A binder at this site on the Rugosimonospora africana hydrolase had to cover greasy strand and helix surfaces while accommodating the charged side chains and flexible loops around them. The candidate was a nanobody, numbered here sequentially along its chain. A structure prediction model supplied every structure and binding outcome described, and nothing was measured.

Target sequence: MTVPEDAPEWSPLSGSVVGFDLDLTLLDTREAALVALRAIDPELPAAVDLGRCLTSAAELRAELSRHLPERRIEEALLRYRAAADAEGVAEAQPMPGAAEALARVRGHGGRAVVITGRRPETAAAYLRAAGLTVDLLVGGAAGPEKVSHLRRHGVEVYLGDHPLDMTAAAAAGVFGVGVTTGYATADRLRAAGARMIVSSLSTLVAGPEPAPHPAR

Starting nanobody: QVQLQESGGGSVQPGGSLTLSCAASGYTSRIRAMGWFRQAPGKENEGVAAIFLIFALTTYADSVKGRFTISRDNAKDTVYLRMNSLKPEDTAIYYCASANKASDDISGYSYWGQGTQVTVSS

Backbone model:
């Protein structure tokens, strides 16, 4: 099989690398977190700041320390993690448009990467249970730790729901898209460096606008 | 290399409308974004609108939000800027540009058209 001599084709397979946060961006993990909090104490879900619990391991510990005596914290974290890795798996559901957004990236010859503060083993289990396919998963990268991963993997666009995601994208020189599916407002995401705000991943995948009719 | 050709510029009265178009040709498979920039007399170039091809995501300068719409032909490689409610301060040379990465900043755009004049005056 010989290649045609005049086929100067630029391959679309050199496509974009698009990065996503996990919690409240690709997956609705609020119920998984509530299950894990109940495993510590049935009263805890009503008492905690759930958004803080979903931000990072450090923020989860800090929030639990506001509600539990210090002597209980290590056991509480172990119970939380065990439940998140067990009963929580069934509760992690795709956010609207998540599967379609991932498929669009991969269908254009691009790579979909997840960069999340969540433990890699838990993130992988949640993605599998939700039926979401990604090309790379980077777990355990919270806040500023995301900057080096965004650069290393050549991410061109990063989508996330938290101001720290937008700050990390800006610091990495990556185009940050804020998604208002978490606890942050559009204004907070913009102030943190978001270059664009969307209300959900489903608005991204609704397709491009129709071709404009001739204006004149 | 990528070549860009603008059309659709002209003169209108305040409140009028124009639609600019930009056709891209050449090695277009690496294009990630297309955008419109403008330069008013005595001023620096500024970004007006951009569209990112993976998701058809759009961004706009604050001064044009709600009045201007960037869009893409389904056949690709052509973008439009529909400009409504035009004001005298929209008077500028409008340039189409393309980038091989997502960017709404002028420094990220490597290929440029020749520009088309838009004049808004009574």
């Amino acid at each position: 099989m010989t290649v045609p001599e005049d086929a100067p084709e630029w391959s679309p397979l050199s496509g974009s690398v698009v990065g996503f946060d996990l919690d409240l961006t690709l997956l609705d993990t609020r119920e998984a977190a509530l299950v894990a909090l109940r495993a510590i104490d049935p009263e805890l879900p009503a008492a905690v700041d759930l958004g803080r619990c979903l931000t990072s391991a450090a923020e989860l510990r800090a929030e639990l320390s506001r509600h539990l005596p210090e002597r209980r914290i290590e056991e509480a974290l172990l119970r939380y993690r065990a439940a998140a890795d067990a009963e929580g798996v069934a509760e992690a559901q795709p956010m609207p448009g998540a599967a379609e957004a991932l498929a669009r990236v991969r269908g254009h010859g691009g790579r979909a990467v997840v960069i999340t503060g969540r433990r890699p083993e838990t993130a992988a289990a949640y993605l599998r249970a939700a039926g979401l396919t990604v090309d790379l998963l980077v777990g355990g990268a919270a806040g500023p730790e995301k900057v080096s991963h965004l650069r290393r993997h050549g991410v061109e666009v990063y989508l996330g729901d938290h101001p720290l995601d937008m700050t990390a994208a800006a610091a990495a020189g990556v185009f940050g898209v804020g998604v208002t599916t978490g606890y942050a407002t559009a204004d907070r995401l913009r102030a943190a460096g978001a270059r664009m705000i969307v209300s959900s991943l489903s608005t991204l995948v609704a397709g491009p606008e129709p071709a404009p009719h001739p204006a004149r | 290399q990528v070549q860009l050709q603008e059309s659709g510029g002209g003169s209108v009265q305040p409140g009028g409308s124009l639609t600019l178009s930009c056709a891209a040709s050449g090695y277009t498979s690496r294009i990630r974004a297309m955008g419109w920039f403008r330069q008013a007399p005595g001023k620096e170039n500024e970004g007006v609108a951009a569209i990112f091809l993976i998701f058809a995501l759009t961004t706009y300068a604050d001064s044009v939000k709600g009045r201007f719409t960037i869009s893409r032909d389904n056949a690709k490689d052509t973008v439009y800027l529909r400009m409504n409610s035009l004001k005298p301060e929209d008077t500028a040379i409008y340039y189409c540009a393309s980038a091989n990465k997502a960017s709404d900043d002028i420094s990220g755009y490597s290929y440029w058209g020749q520009g088309t004049q838009v004049t808004v005056s009574s």

At the start, CDR2 provided most of the nonpolar contact. Its Phe55 lay among the target's Val18, Ala101, Arg104, Val105 and Leu204, its Leu57 against Met196 and Leu204, and its Phe52 against Phe175. On the flanks, Arg32 of CDR1 formed a salt bridge with the target's Glu156, and Asp104 of CDR3 formed one with Arg195. Each trial was built on and compared with the template, meaning the best design up to that point.

The first trial combined A56D in CDR2 with D104N in CDR3 and came out ahead in the prediction. Ala56 had rested on the target's Pro208, which the aspartate only grazed. Asn104 gave up the salt bridge but hydrogen-bonded to both the side chain and backbone of Arg195, while staying against Phe175. The nanobody also moved, bringing its Met34, Leu53 and Asp77 onto the target's Trp10. A neutral amide apparently suited Arg195, although neither change could be credited alone. Both entered the template.

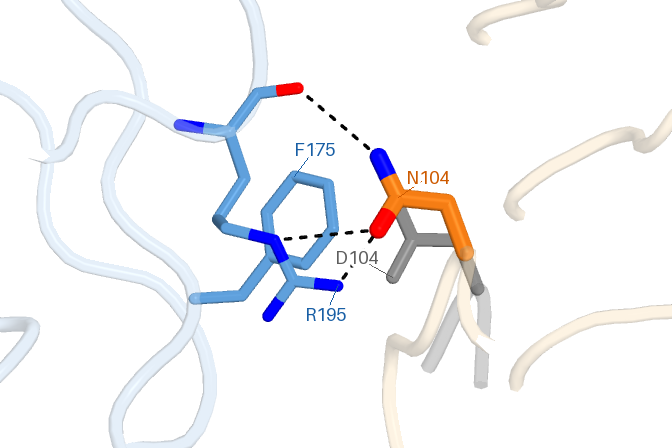
D104N beside the target's Phe175 and Arg195, with the old side chain gray, the new one orange and target residues blue. These views use one predicted model apiece and draw its polar contacts as dashes; the discussion ignores those that don't recur across predictions.

S29L in CDR1 with I54S in CDR2 was predicted to be tolerated, with no real gain, and the template stood. Leu29 lost the serine's contact with the target's Glu9. Ser54 lay against Ser16, where isoleucine had reached the nonpolar Leu13 and Val18. New polar contacts, from the binder's Asp56 to His108 and from its Arg82 to Glu209, may have offset the lost packing.

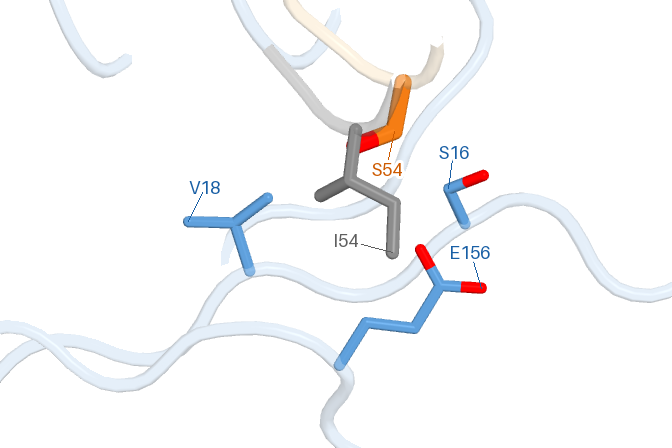
I54S near the target's Ser16, Val18 and Glu156, with the old binder laid onto the new pose.

N104Q ranked about level with the template and was not adopted. The longer amide still touched and hydrogen-bonded to the target's Arg195, but lost the bond to its backbone and the contact with Phe175. As the nanobody resettled, its Ile54 picked up the target's Arg104 and Val105. The position seemed able to accept either length of amide.

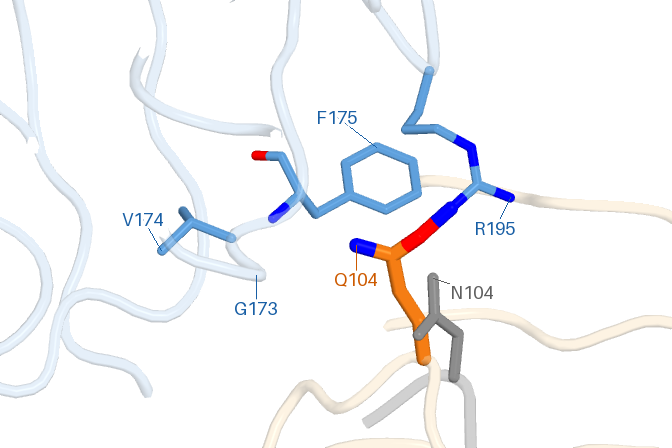
N104Q near the target's Phe175 and Arg195, with the old binder laid onto the new pose.

A102E with N104E, both in CDR3, was predicted to be damaging. Ala102 and Asn104 had both lain against the target's Phe175, with the asparagine also holding Arg195. Neither glutamate kept a lasting contact, and the nanobody docked in a different way. The cost of shedding water from neighboring carboxylates at an aromatic surface may have outweighed any attraction to the arginine.

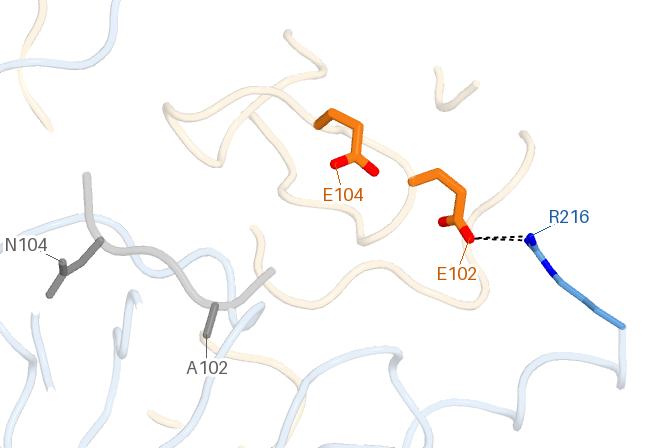
N104E and A102E with the target's Arg216, the old binder laid onto the new pose.

L53V in CDR2 with A102V in CDR3 was expected to give a stronger binder. The shorter Val53 left the target's Trp10 and Pro12 for Leu13. Val102 kept the alanine's contact with Phe175 and added Val157, so a small branched hydrocarbon plausibly filled this nonpolar spot better. Their separate contributions were unresolved, and both were carried forward.

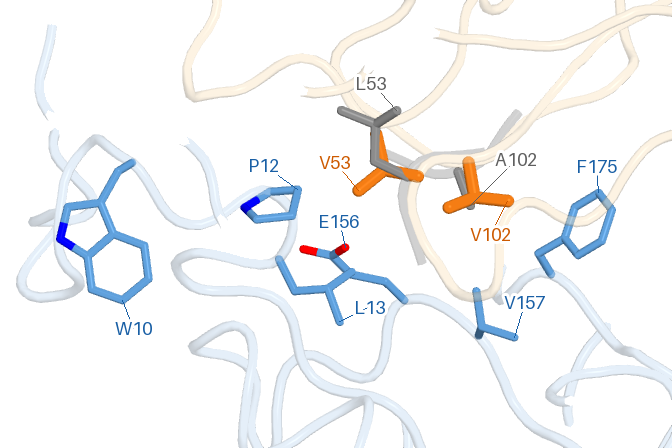
L53V and A102V among the target's Trp10, Pro12, Leu13, Glu156, Val157 and Phe175.

D56N ranked far worse. Asp56 had only brushed the target's Pro208 and Pro210, and the asparagine still brushed Pro208. The nanobody shifted, and its Asn104 lost the hydrogen bond to the backbone of Arg195. Because the two side chains are nearly the same shape, the result suggested a role for the negative charge, but such faint contacts did not explain so large a loss.

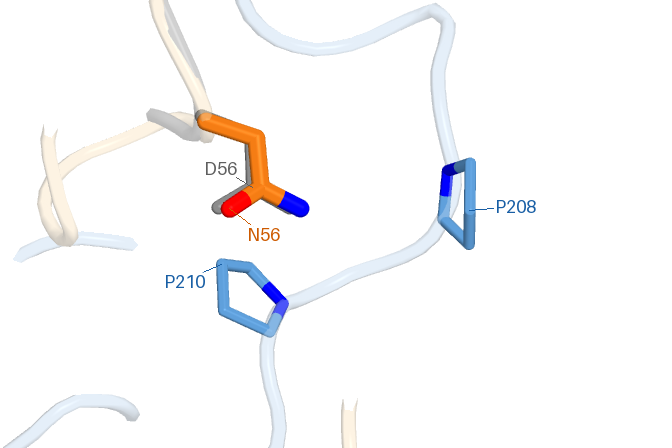
D56N beside the target's Pro208 and Pro210.

R30S in CDR1 made essentially no difference to the score, and Arg30 stayed. Neither side chain had a persistent partner on the target. The binder's Phe55 slipped off the target's Arg104 without evident cost.

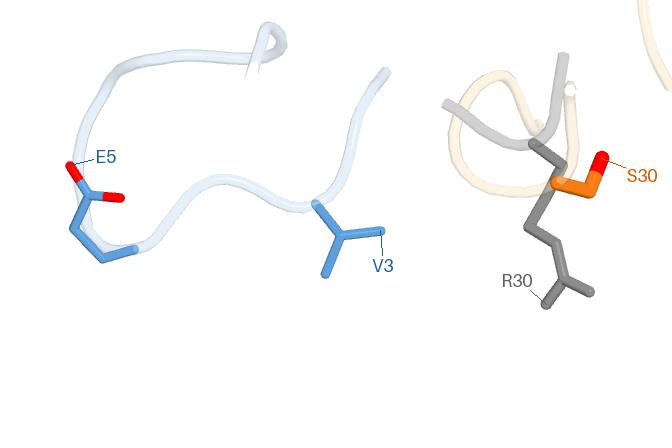
R30S with the target's Val3 and Glu5.

D56Q with L57E, both in CDR2, came out far behind in the prediction. Gln56 skimmed the target's Pro208, much as the aspartate had. Glu57 occupied the leucine's place against Met196 and Leu204, putting a carboxylate on a greasy surface where it was probably poorly solvated. Removing Asp56 had already been costly by itself, however, so the glutamate's share of the damage was unknown.

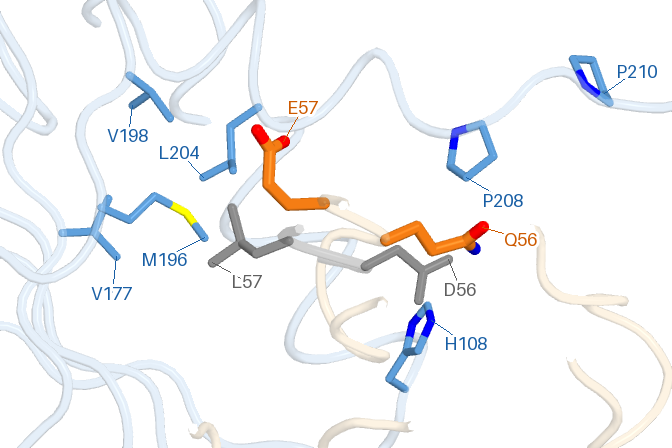
L57E and D56Q near the target's His108, Met196, Leu204, Pro208 and Pro210.

R30Q with V53I was inferior by the score. Position 30 again made no lasting contact. Ile53 lost the valine's packing against the target's Leu13 and only grazed His108, while the binder's Asn104 lost its bond to the Arg195 backbone. Since replacing Arg30 with serine had been harmless, the extra bulk at 53 was the likelier cause.

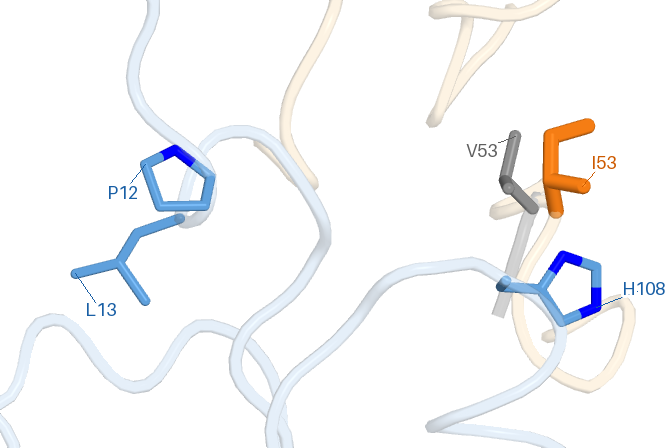
V53I near the target's Pro12, Leu13 and His108.

T28D in CDR1 with T58Y in CDR2 was expected to yield a weaker binder. Position 28 stayed clear of the target, while Tyr58 settled against Met196, which the threonine had scarcely reached. The binder's Phe52 lost that same methionine, its Ile54 exchanged Val18 for Val105, and its Arg32 lost a hydrogen bond to Ser16. The larger ring may have rearranged existing packing more than it added to it.

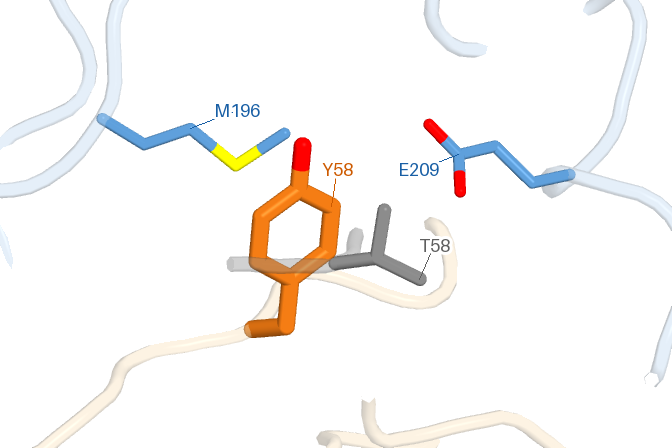
T58Y beside the target's Met196 and Glu209.

R32K in CDR1 with N104W in CDR3 was predicted to be advantageous. Lys32 preserved the salt bridge with the target's Glu156 and traded the hydrogen bond to Ser16 for one to the backbone of Gly15. Trp104 gave up the asparagine's hydrogen bonds and its contact with Phe175, and lay against Arg195, where an indole could offer a cation–π interaction. The binder's Leu57 also moved off Leu204 and gained Val157 and Phe175. The gain belonged to the pair, and both changes joined the template.

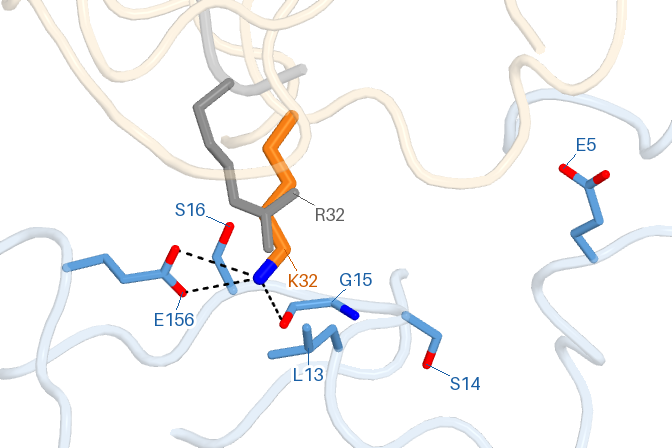
R32K near the target's Leu13, Ser14, Gly15, Ser16 and Glu156.

K32R with W104K was far inferior by the score. The restored Arg32 kept the lysine's bonds to the target's Gly15 and Glu156 and also touched Ser14 and Ser16. Lys104 remained against Arg195, but now set one positive charge beside another. Repulsion there, together with loss of the indole, was the most plausible explanation, since arginine at 32 had served in earlier templates.

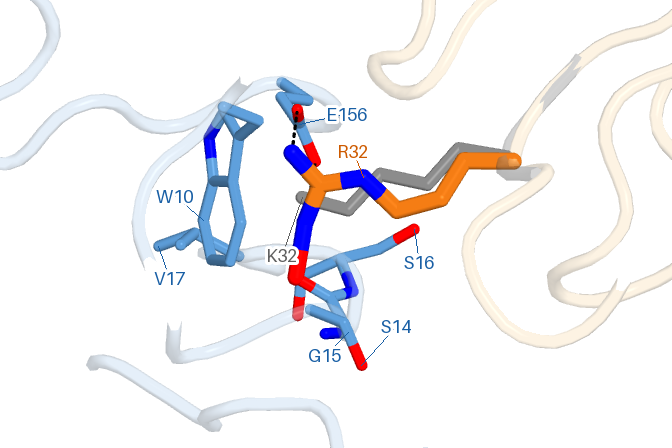
K32R near the target's Ser14, Gly15, Ser16 and Glu156, with the old binder laid onto the new pose.

R30W with D56Y ranked worse. Trp30 made firm contact with the target's Leu13, which the arginine had only brushed. Tyr56 skimmed Pro208, Glu209 and Pro210, whereas the aspartate had no regular partner in this template. The added contacts did not explain the decline, though it matched the earlier losses whenever Asp56 was replaced.

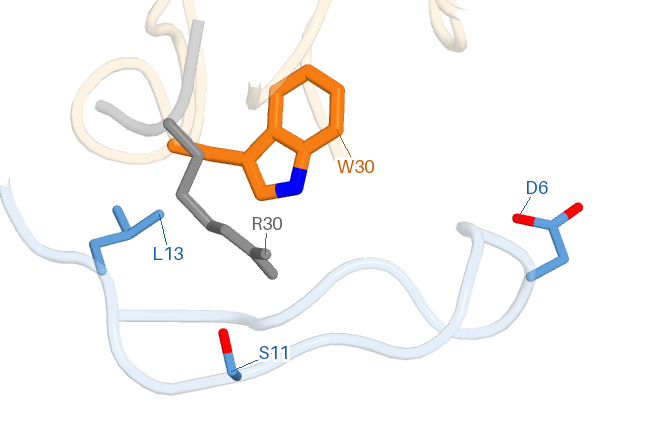
R30W near the target's Asp6, Ser11 and Leu13.

R30K with F52Y came out behind in the prediction. Lys30 lost the arginine's faint contacts with the target's Ser11 and Leu13, and Tyr52 lay against Phe175 as the phenylalanine had. In the adjusted pose, the binder's Lys32 left Gly15 and its Ile54 left Val105. The added hydroxyl may have been awkward in a nonpolar setting, but it was not tested alone.

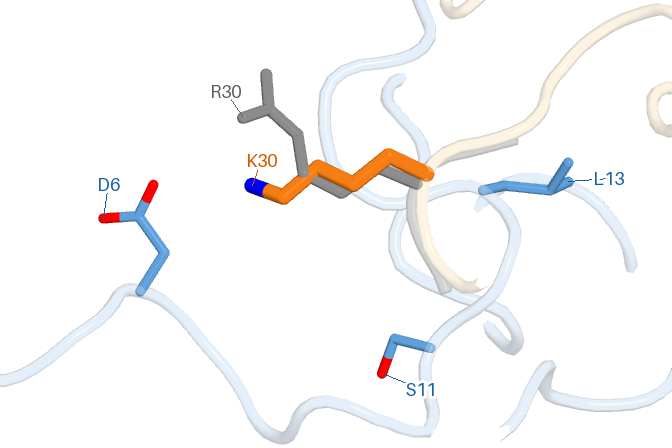
R30K near the target's Asp6, Ser11 and Leu13.

S29I with L57M was predicted to be damaging. Ile29 reached the target's Trp10, where the serine had made only glancing contacts elsewhere. Met57 kept Val157, Phe175 and Met196 but lost Val177, and the binder's Lys32 and Ile54 again left Gly15 and Val105. Branched leucine perhaps fitted these strands better than flexible methionine, although the change at 29 could also have been responsible.

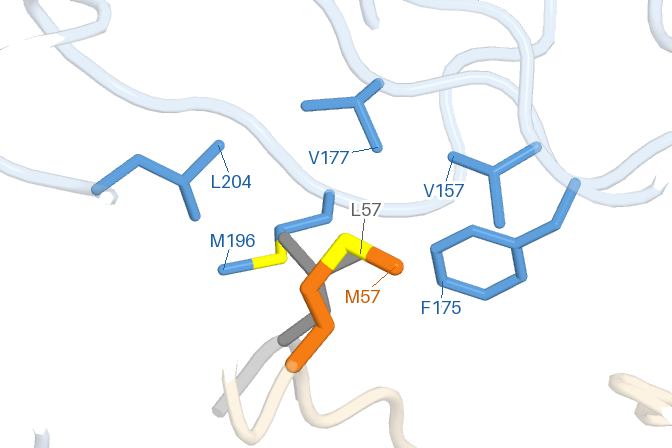
L57M against the target's Val157, Phe175, Val177, Met196 and Leu204.

A99S in CDR3 was superior by the score and was kept. Neither alanine nor serine held a contact with the target, so the effect was presumably indirect, perhaps through loop conformation. The nanobody repositioned, with its Arg30 reaching the target's Trp10. Its Lys32 gave up Gly15 and the Glu156 salt bridge for Leu13 and the backbone of Ser14, suggesting that the surrendered contacts were not essential.

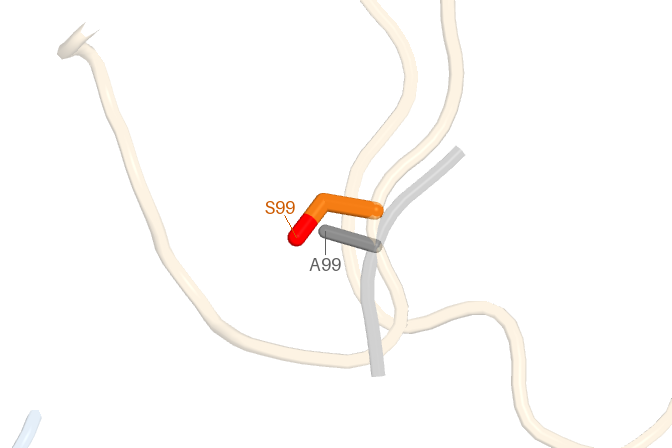
A99S, with no target residue close enough to be drawn.

That design was the best overall. It carried R32K, L53V, A56D, A99S, A102V and D104W, ranked far better than the start, and had a confidently predicted interface.

Final nanobody: QVQLQESGGGSVQPGGSLTLSCAASGYTSRIKAMGWFRQAPGKENEGVAAIFVIFDLTTYADSVKGRFTISRDNAKDTVYLRMNSLKPEDTAIYYCASSNKVSWDISGYSYWGQGTQVTVSS

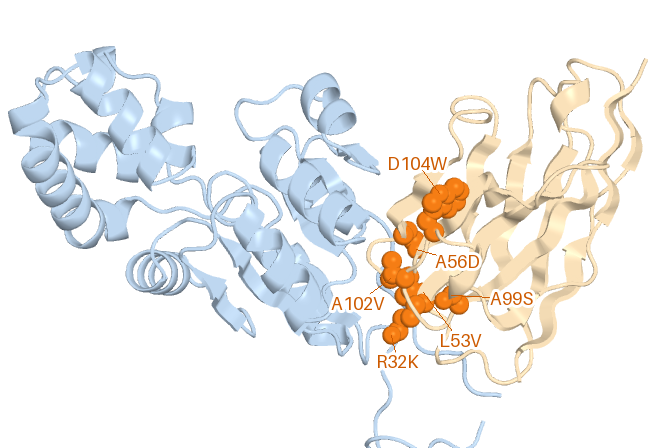
The final complex, with the target pale blue, the binder pale orange and side chains that differ from the start as orange spheres.

The predictions favored a nonpolar CDR2 at the center of this interface. The binder's Phe52 and Leu57 covered the target's Phe175, with the leucine extending to Val157, Val177 and Met196. Val53 and Ile54 met Leu13, although serine at 54 was tolerated in a paired change. Phe55, never varied, occupied the helical patch formed by the target's Ala101, Arg104, Val105 and Leu204.

Around that core, the favored binder had a small hydrophobic residue at 102 and an uncharged one at 104, where tryptophan or an amide could lie against the target's Arg195. Lysine at 32 supplied hydrogen bonds to Ser14 and Ser16. Aspartate at 56 and serine at 99 were each supported by a single-change trial, despite making little or no direct contact.

The predictions argued most clearly against replacing Asp56. On the weaker evidence of paired changes, they also disfavored lysine at 104, glutamates at 102 and 104 together, glutamate or methionine at 57, tyrosine at 52 or 58, and isoleucine at 53.